# Refining a minibinder against rhamnose mutarotase

The starting design is an 83-residue minibinder that lays helices 1 and 3 against rhamnose mutarotase from sordariomyceta.

Target: MWAKPSSETGSAGAAVDDSNNNAPSSPRSPAHARRDSAVRNPGRRFAQIVKLRPEHIAEYEKAHAAVWPEVLQQIRACNIQDYSIYHDKDSGILFASFKYVGYDYAGDMEKMRENPKVREWWQMTDGWQESLVPGAKSSESGSPPWWKEVKEVFYNP

Starting design: QVTKEKLLKRVKSLLEVLEIYAEEQKDNYESPKKIKEKMKSVKEIAKKLEKEPGKSELEELDKEVEEQIKASKELIEKIKKQQ

Folding the sequences together gives this model.
Amino acid sequence: MWAKPSSETGSAGAAVDDSNNNAPSSPRSPAHARRDSAVRNPGRRFAQIVKLRPEHIAEYEKAHAAVWPEVLQQIRACNIQDYSIYHDKDSGILFASFKYVGYDYAGDMEKMRENPKVREWWQMTDGWQESLVPGAKSSESGSPPWWKEVKEVFYNP
Amino acid sequence: QVTKEKLLKRVKSLLEVLEIYAEEQKDNYESPKKIKEKMKSVKEIAKKLEKEPGKSELEELDKEVEEQIKASKELIEKIKKQQ
């Protein structure tokens, strides 16, 4: 069994200064994903968690049913693929995963932060969420990251 | 604008991507070797950055980082084309 090395720079560390791990939520549910996943994606895989405040569940779901086109475009431009967010109502956990297929993660996450529509989106979603990272202030600050990186313990392509 | 910390983050990000591709290609002939040689070149930049370079040297290393990102992308795309 392969245990993915925890990357201090690729996971929590890089996200801290670049705030990239708080990318806006992807469109709709995982059913939105590709039907045929025979294409294995060798990029970096990320898994992250944050709390969703229960009084904001409806607002969160409504926003993610129609994510702003500008935010979706920036996610694609920053080499992010297969972006899914799952919500467990009992624990209040939002679980996100995505794959990064670029070569300059820190640079791409800086471009994400520079987009004013992405910042607007984050301001809205931050207000609905509670970070699990001690000291986190916002998605835009990203130092420390708003979404908590979680370790990949198993992967089967 | 250009800082040691910024460049180190970019170098570490690139190394992680290259390691993922080296592992993905481990069963192919020469591909893992070529990727690991590229990683060596990128690691040399990290060593220079850790020696607290001056402003002029940071600007040179910034260019080297850009070149290594571009070269790494080209290497991986070439390997994928051979698949």

On helix 1, binder R10 and E16 form salt bridges with target D104 and R44, respectively. Target Y103, in a loop, meets binder L14, V17 and Y21 from helix 1, and K73 and I76 from helix 3.

Every structure and outcome here reflects a model's computed view of the interface, not a laboratory measurement. Each step modifies the reference, the best design so far, and is compared with it. Residues belong to the binder unless marked as the target's.

## 1. R10→K

R10 pairs with target D104. How would binding shift with lysine here?

Prediction: It would likely weaken, so R10 stays. Lysine keeps the salt bridge, but the binder moves and Y21 leaves target Y103. Arginine's reach and shape may matter beyond its charge.

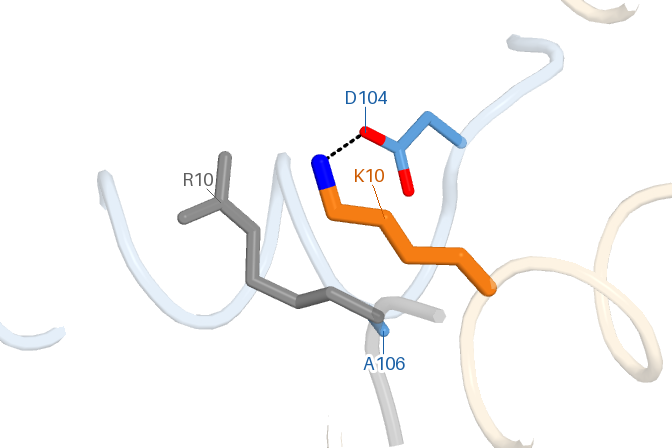
R10→K near target D104 and A106, with the old side chain gray, the new orange and target residues blue. In every panel, a dashed line is a polar contact in that particular model; a bond that most other predictions lack is treated as absent in the text.

## 2. L14→H

L14 rests on target Y103. Does histidine weaken or strengthen the association?

Prediction: It strengthens it, and becomes the reference. H14 keeps the packing and hydrogen-bonds to the backbone of target Y103, which leucine's side chain cannot do. In the shifted pose, S13 and Y21 bond to the backbone of target A106 and G102, respectively, and V17 meets target Y100. Satisfying exposed backbone plausibly helps.

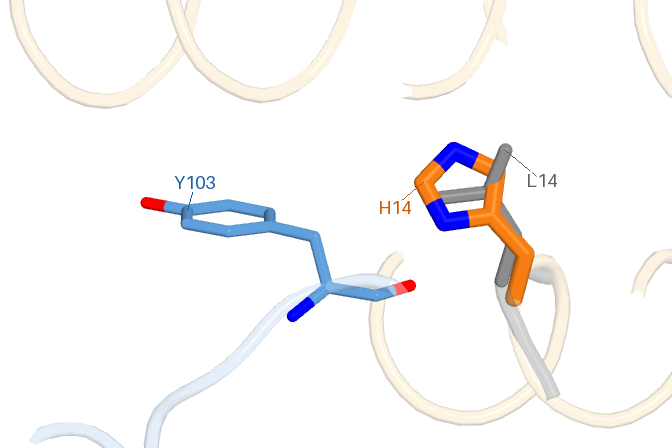
L14→H beside target Y103.

## 3. I76→L and K80→W

On helix 3, I76 contacts target Y103, while K80 only grazes it. Is this variant a downgrade or an upgrade?

Prediction: A downgrade, and it is dropped. L76 keeps its contact and W80 covers target R40, N41, P42 and Y103, but V17 loses target Y100 and Y103. The bulky ring may lever helix 1 out of place.

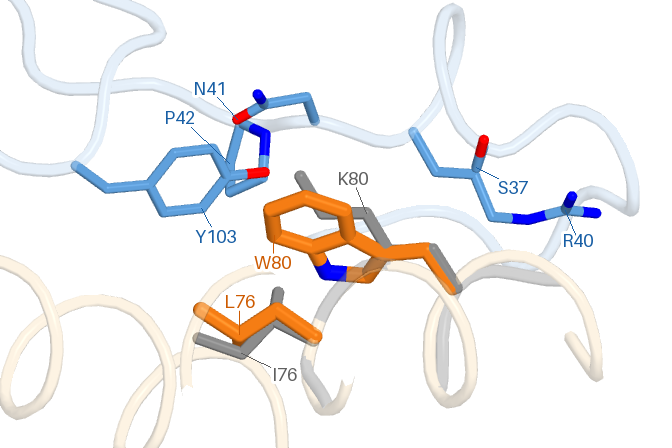
I76→L and K80→W with target R40, N41, P42 and Y103.

## 4. I20→V and K80→L

I20, on helix 1, lies against target R44; K80 skims target Y103. Is affinity likely to rise or fall?

Prediction: Likely to rise, and both changes carry forward. V20 still meets target R44, and L80 settles on target N41 and P42. As the pose adjusts, Y21 trades its hydrogen bond to target G102 for one to target N41. Leucine may suit this loop, though its contribution is not isolated.

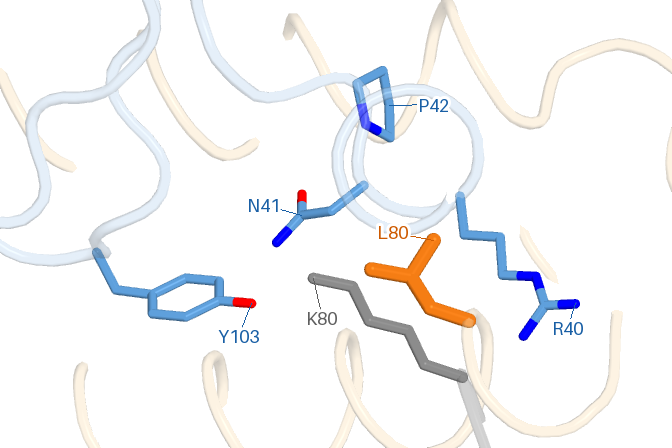
K80→L with target R40, N41, P42 and Y103.

## 5. S13→N and E16→I

S13, on helix 1, bonds to the backbone of target A106, and E16 pairs with target R44. How would binding respond?

Prediction: It would likely weaken greatly; the reference stands. N13 bonds instead to the backbone of target E8 and presses on target Y105 and A106, while I16 touches target R44 without a salt bridge. The pose shifts, perhaps because asparagine needs more room than serine.

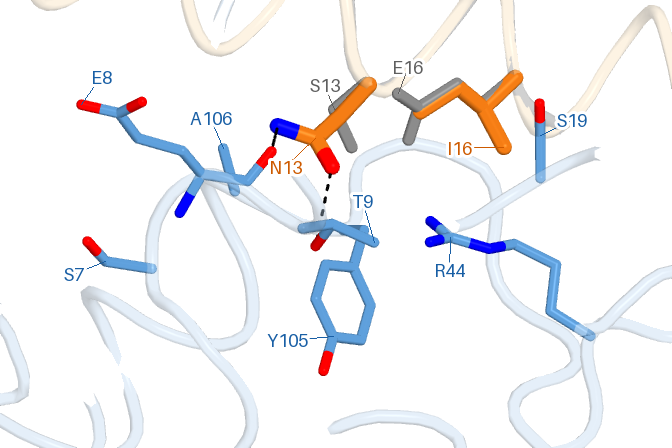
S13→N and E16→I with target E8, R44, Y105 and A106.

## 6. R10→K and L80→V

R10 bridges to target D104, and L80 covers target N41 and P42. Do these changes weaken or strengthen the association?

Prediction: They weaken it sharply and are discarded. No reliable pose emerges, so contacts cannot explain the loss. Shortening L80 may compound the cost of lysine seen in step 1.

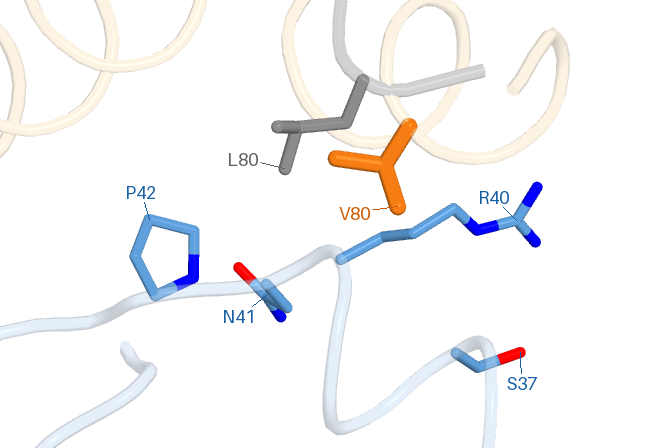
L80→V near target R40, N41 and P42.

## 7. E66→K and I69→L

On helix 3, E66 sits near the like-charged target D104, and I69 contacts target Y103 and D104. Should this variant count as a downgrade?

Prediction: No, essentially a lateral move, and the reference stays. L69 keeps both contacts, while K66 finds no stable partner. The apparent repulsion at E66 may cost little.

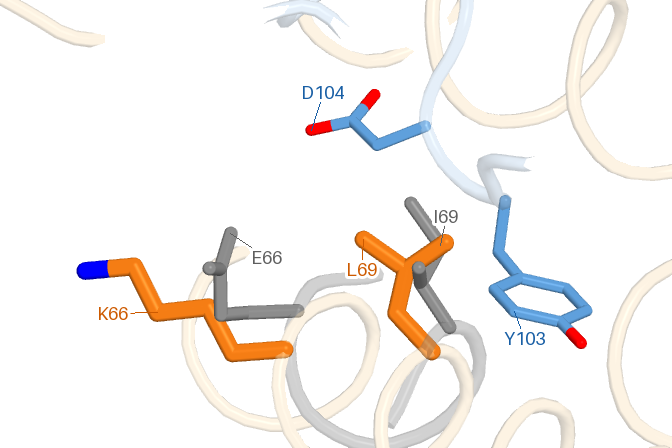
E66→K and I69→L with target Y103 and D104.

## 8. R10→K and K12→A

R10 pairs with target D104; K12, also on helix 1, has no lasting target contact. Is the variant likely to gain or lose affinity?

Prediction: Likely to lose a great deal, so neither change stays. K10 retains the salt bridge and A12 remains unengaged, but the pose moves. Lysine at 10 is again suspect, although the contacts do not explain the size of the loss.

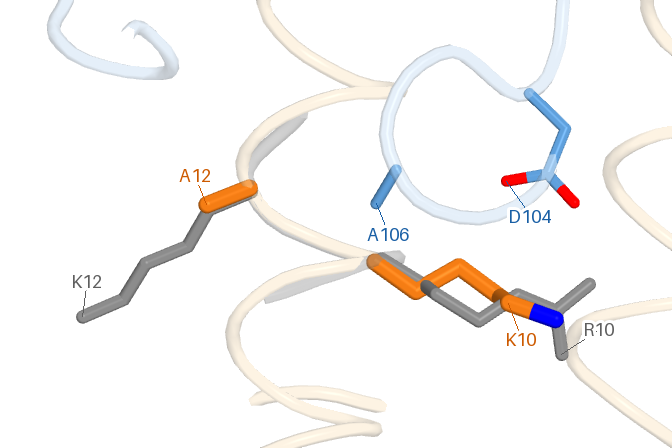
R10→K and K12→A with target D104 and A106.

## 9. V17→I and E24→D

On helix 1, V17 touches target Y100 and Y103, and E24 touches target P42. How would binding shift?

Prediction: It would probably strengthen, and this becomes the reference. I17 keeps both tyrosine contacts, while D24 stays on target P42 and adds a salt bridge to target R40. Fuller packing, the new charge pair or both could be responsible.

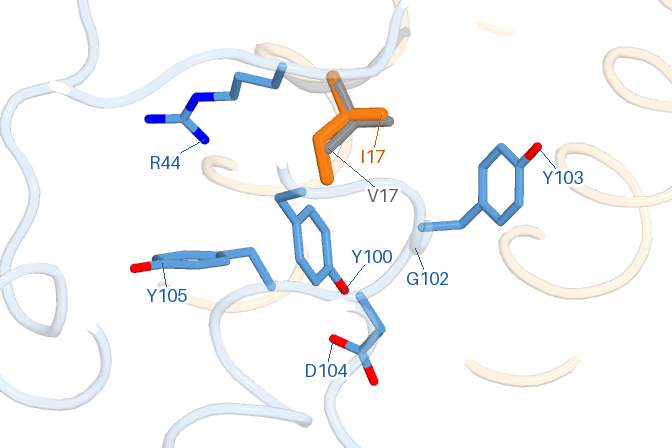
V17→I among target R44, Y100, Y103 and Y105.

## 10. E77→K and L80→K

On helix 3, E77 leans on target Y103, and L80 on target N41 and P42. Do two lysines weaken or strengthen the association?

Prediction: They weaken it greatly and are dropped. K77 disengages, K80 exchanges its packing for a hydrogen bond to the backbone of target R40, and D24 loses its salt bridge. Lost nonpolar contact and extra positive charge near an arginine are plausible causes.

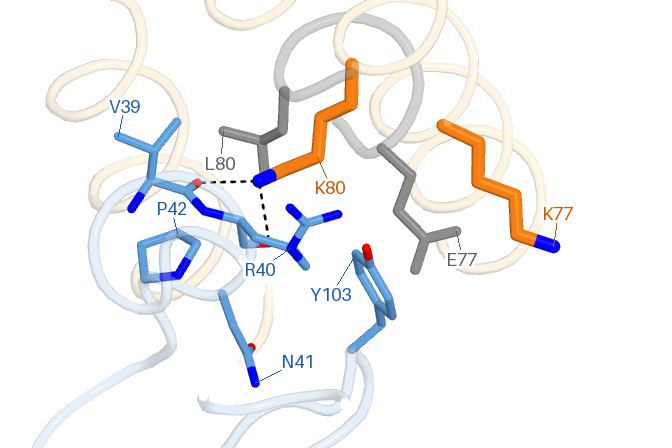
E77→K and L80→K with target R40, N41, P42 and Y103.

## 11. E23→L and E77→M

E23, on helix 1, has no regular target partner, while E77 contacts target Y103. Is this variant a downgrade?

Prediction: No, it is about level, leaving the reference in place. L23 remains unengaged and M77 only brushes target Y103, suggesting that the packing at 77 is dispensable.

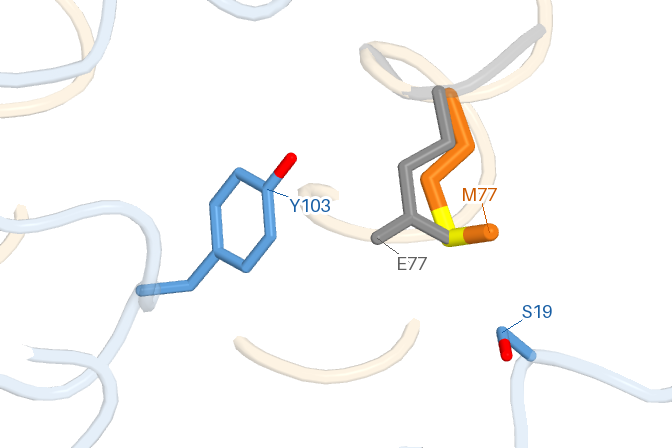
E77→M with target S19 and Y103.

## 12. I17→Y

I17 nestles against target Y100 and Y103. Is tyrosine likely to raise or lower affinity?

Prediction: Likely to lower it steeply, so I17 stays. Y17 keeps those partners, reaches target G43 and R44, and bonds to the backbone of target Y100 and G102. However, S13 loses its bond to target A106, and V20 leaves target R44. The large ring seems to gain contacts at its neighbours' expense.

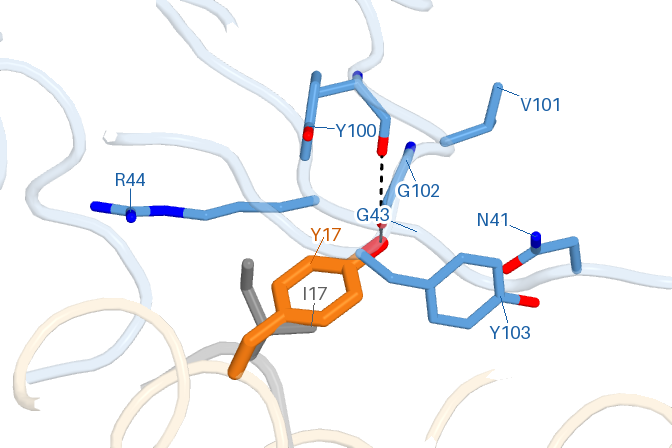
I17→Y among target G43, R44, Y100, G102 and Y103.

## 13. E19→I and V20→A

On helix 1, E19 makes no consistent target contact, and V20 meets target R44. How would binding respond?

Prediction: It would probably not shift; the reference remains. I19 finds no partner, and A20 still reaches target R44. E16 loses its salt bridge, so neither that pairing nor bulk at 20 appears essential.

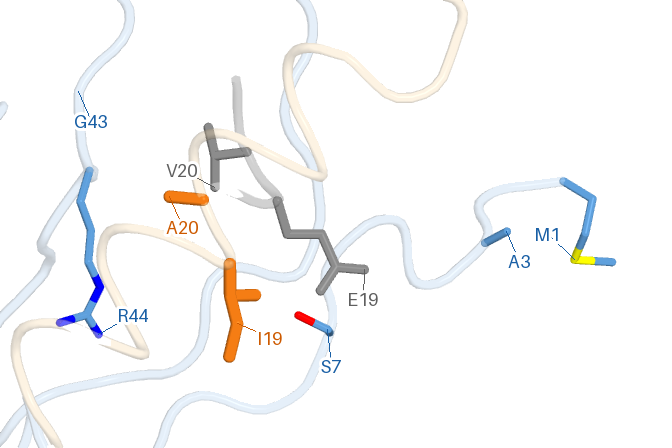
E19→I and V20→A with target G43 and R44.

## 14. Q25→E and I69→L

Q25, on helix 1, grazes target R40; I69 rests on target Y103 and D104. Does this pair weaken or strengthen the association?

Prediction: It weakens it greatly and is set aside. Both positions keep their contacts, but the pose moves, parting I17 from target Y103 and Y21 from target N41. Since I69→L is tolerated in step 7, the added charge or the combination may be responsible.

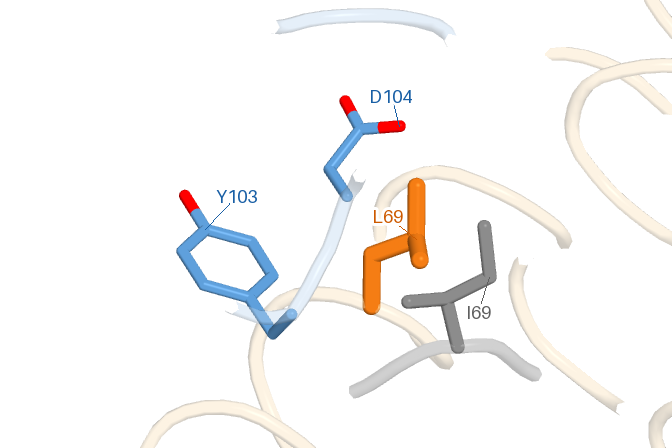
I69→L beside target Y103 and D104.

## 15. H14→N and E66→K

H14 lies against target Y103 and bonds to its backbone; E66 is near target D104. Should this variant count as a downgrade?

Prediction: No, a sideways move, and it is not adopted. N14 loses the packing but preserves the hydrogen bond, while K66 has no steady partner. Together with step 2, this suggests that the bond is what matters at 14.

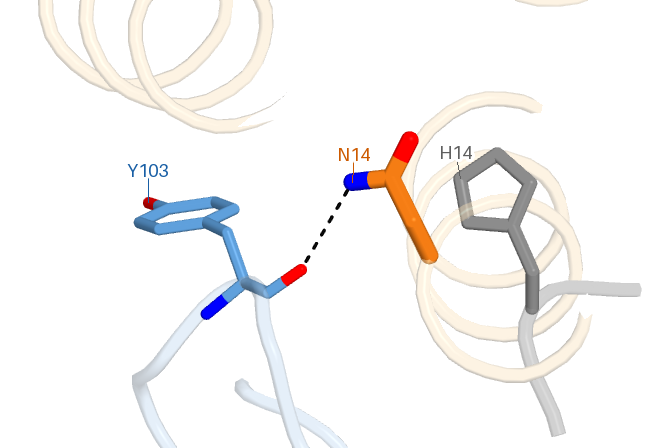
H14→N beside target Y103.

## 16. K81→V

K81, late in helix 3, touches target V39. Is the variant likely to gain or lose affinity?

Prediction: Likely neither, and K81 stays. Valine keeps the contact, which probably needs only some nonpolar surface.

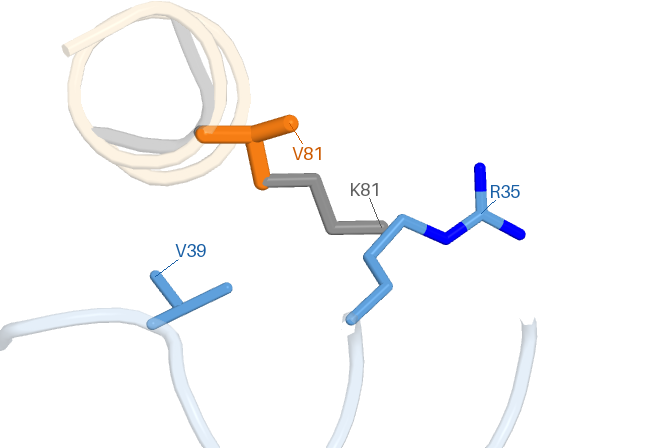
K81→V near target R35 and V39.

## 17. K6→Q

K6, early in helix 1, scarcely reaches target E110. How would binding shift with glutamine?

Prediction: It would probably hold, and the reference is unchanged. Q6 makes no lasting contact, consistent with a peripheral position.

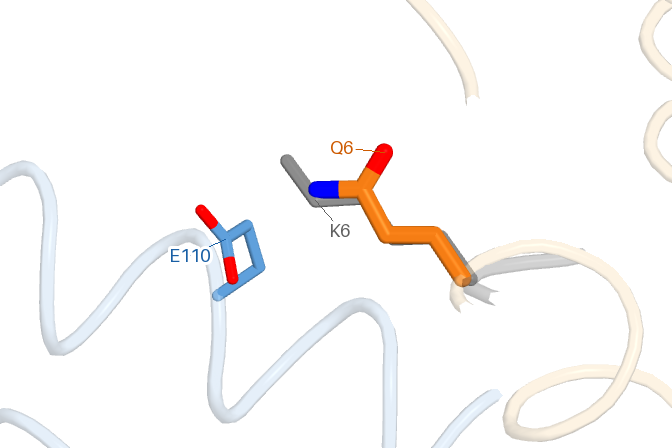
K6→Q near target E110.

## 18. E16→V and E19→S

E16 pairs with target R44, while E19 is unengaged. Do these changes weaken or strengthen the association?

Prediction: They do neither and are not kept. V16 rests against target R44, and S19 has no partner. Packing apparently can replace this salt bridge, which points toward S13→N as the likelier cause of the loss in step 5.

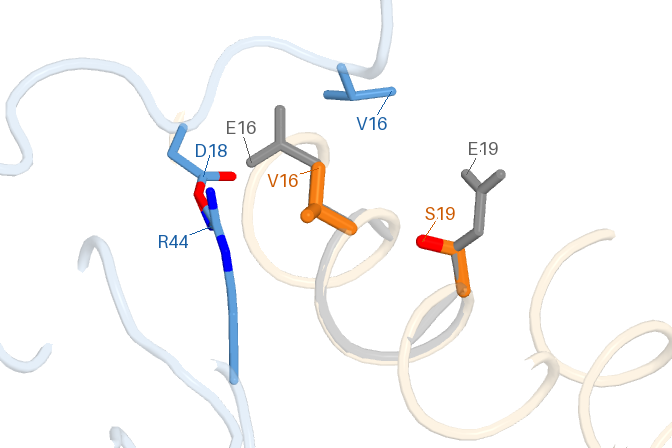
E16→V and E19→S with the target's V16, D18 and R44.

## 19. K73→W

K73 lies along target Y103. Is tryptophan a downgrade or an upgrade?

Prediction: A large downgrade, so K73 stays. W73 still meets target Y103, but S13 loses its bond to target A106, E77 leaves target Y103 and L80 leaves target P42. The rigid ring probably crowds a space that flexible lysine fits.

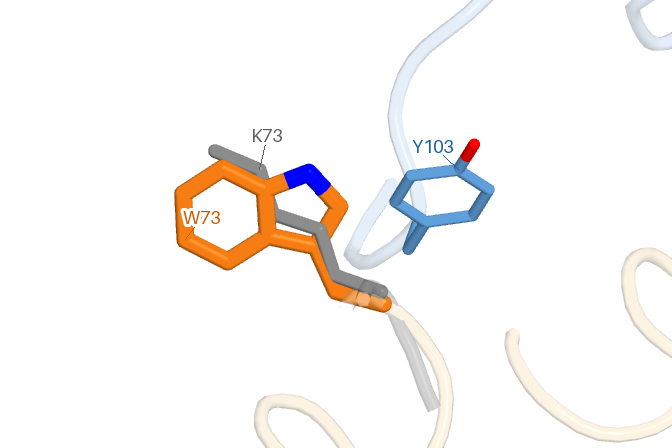
K73→W beside target Y103.

## What this target wants

The best design is the reference from step 9, carrying L14→H, V17→I, I20→V, E24→D and K80→L. It is predicted to bind far better than the start, with a confidently modelled interface.

Final design: QVTKEKLLKRVKSHLEILEVYAEDQKDNYESPKKIKEKMKSVKEIAKKLEKEPGKSELEELDKEVEEQIKASKELIEKILKQQ

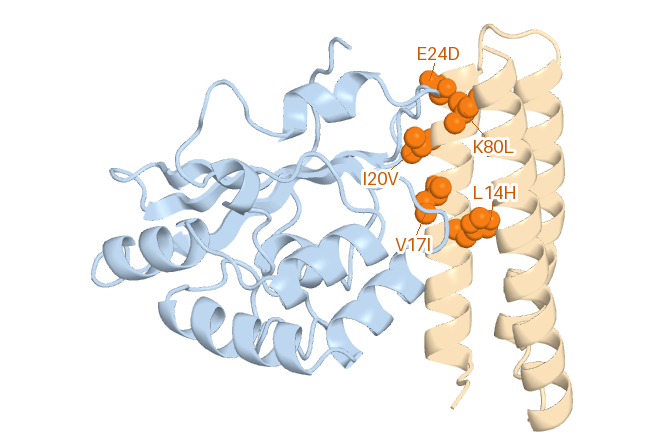
The final complex, with the target pale blue, the binder pale orange and side chains that differ from the start as orange spheres.

The predictions favor surrounding target Y103 with closely fitting side chains while bonding to nearby backbone. That means a hydrogen-bond donor such as histidine or asparagine at 14, a branched aliphatic residue at 17, and probably a small serine at 13. Y21, I69, K73 and I76 complete the enclosure.

On the flanks, the predictions favor arginine over lysine at 10, facing target D104. They also favor designs with leucine at 80 against target N41 and P42, and aspartate at 24 beside target R40, although each arrives with a second change. Positions 6, 16, 19, 20, 23, 66 and 81 appear more forgiving.

The changes to avoid are large aromatics at 17, 73 and probably 80, paired lysines at 77 and 80, and possibly glutamate at 25. In these models, a side chain that gains contacts can still make a poorer design when it displaces the rest of the interface.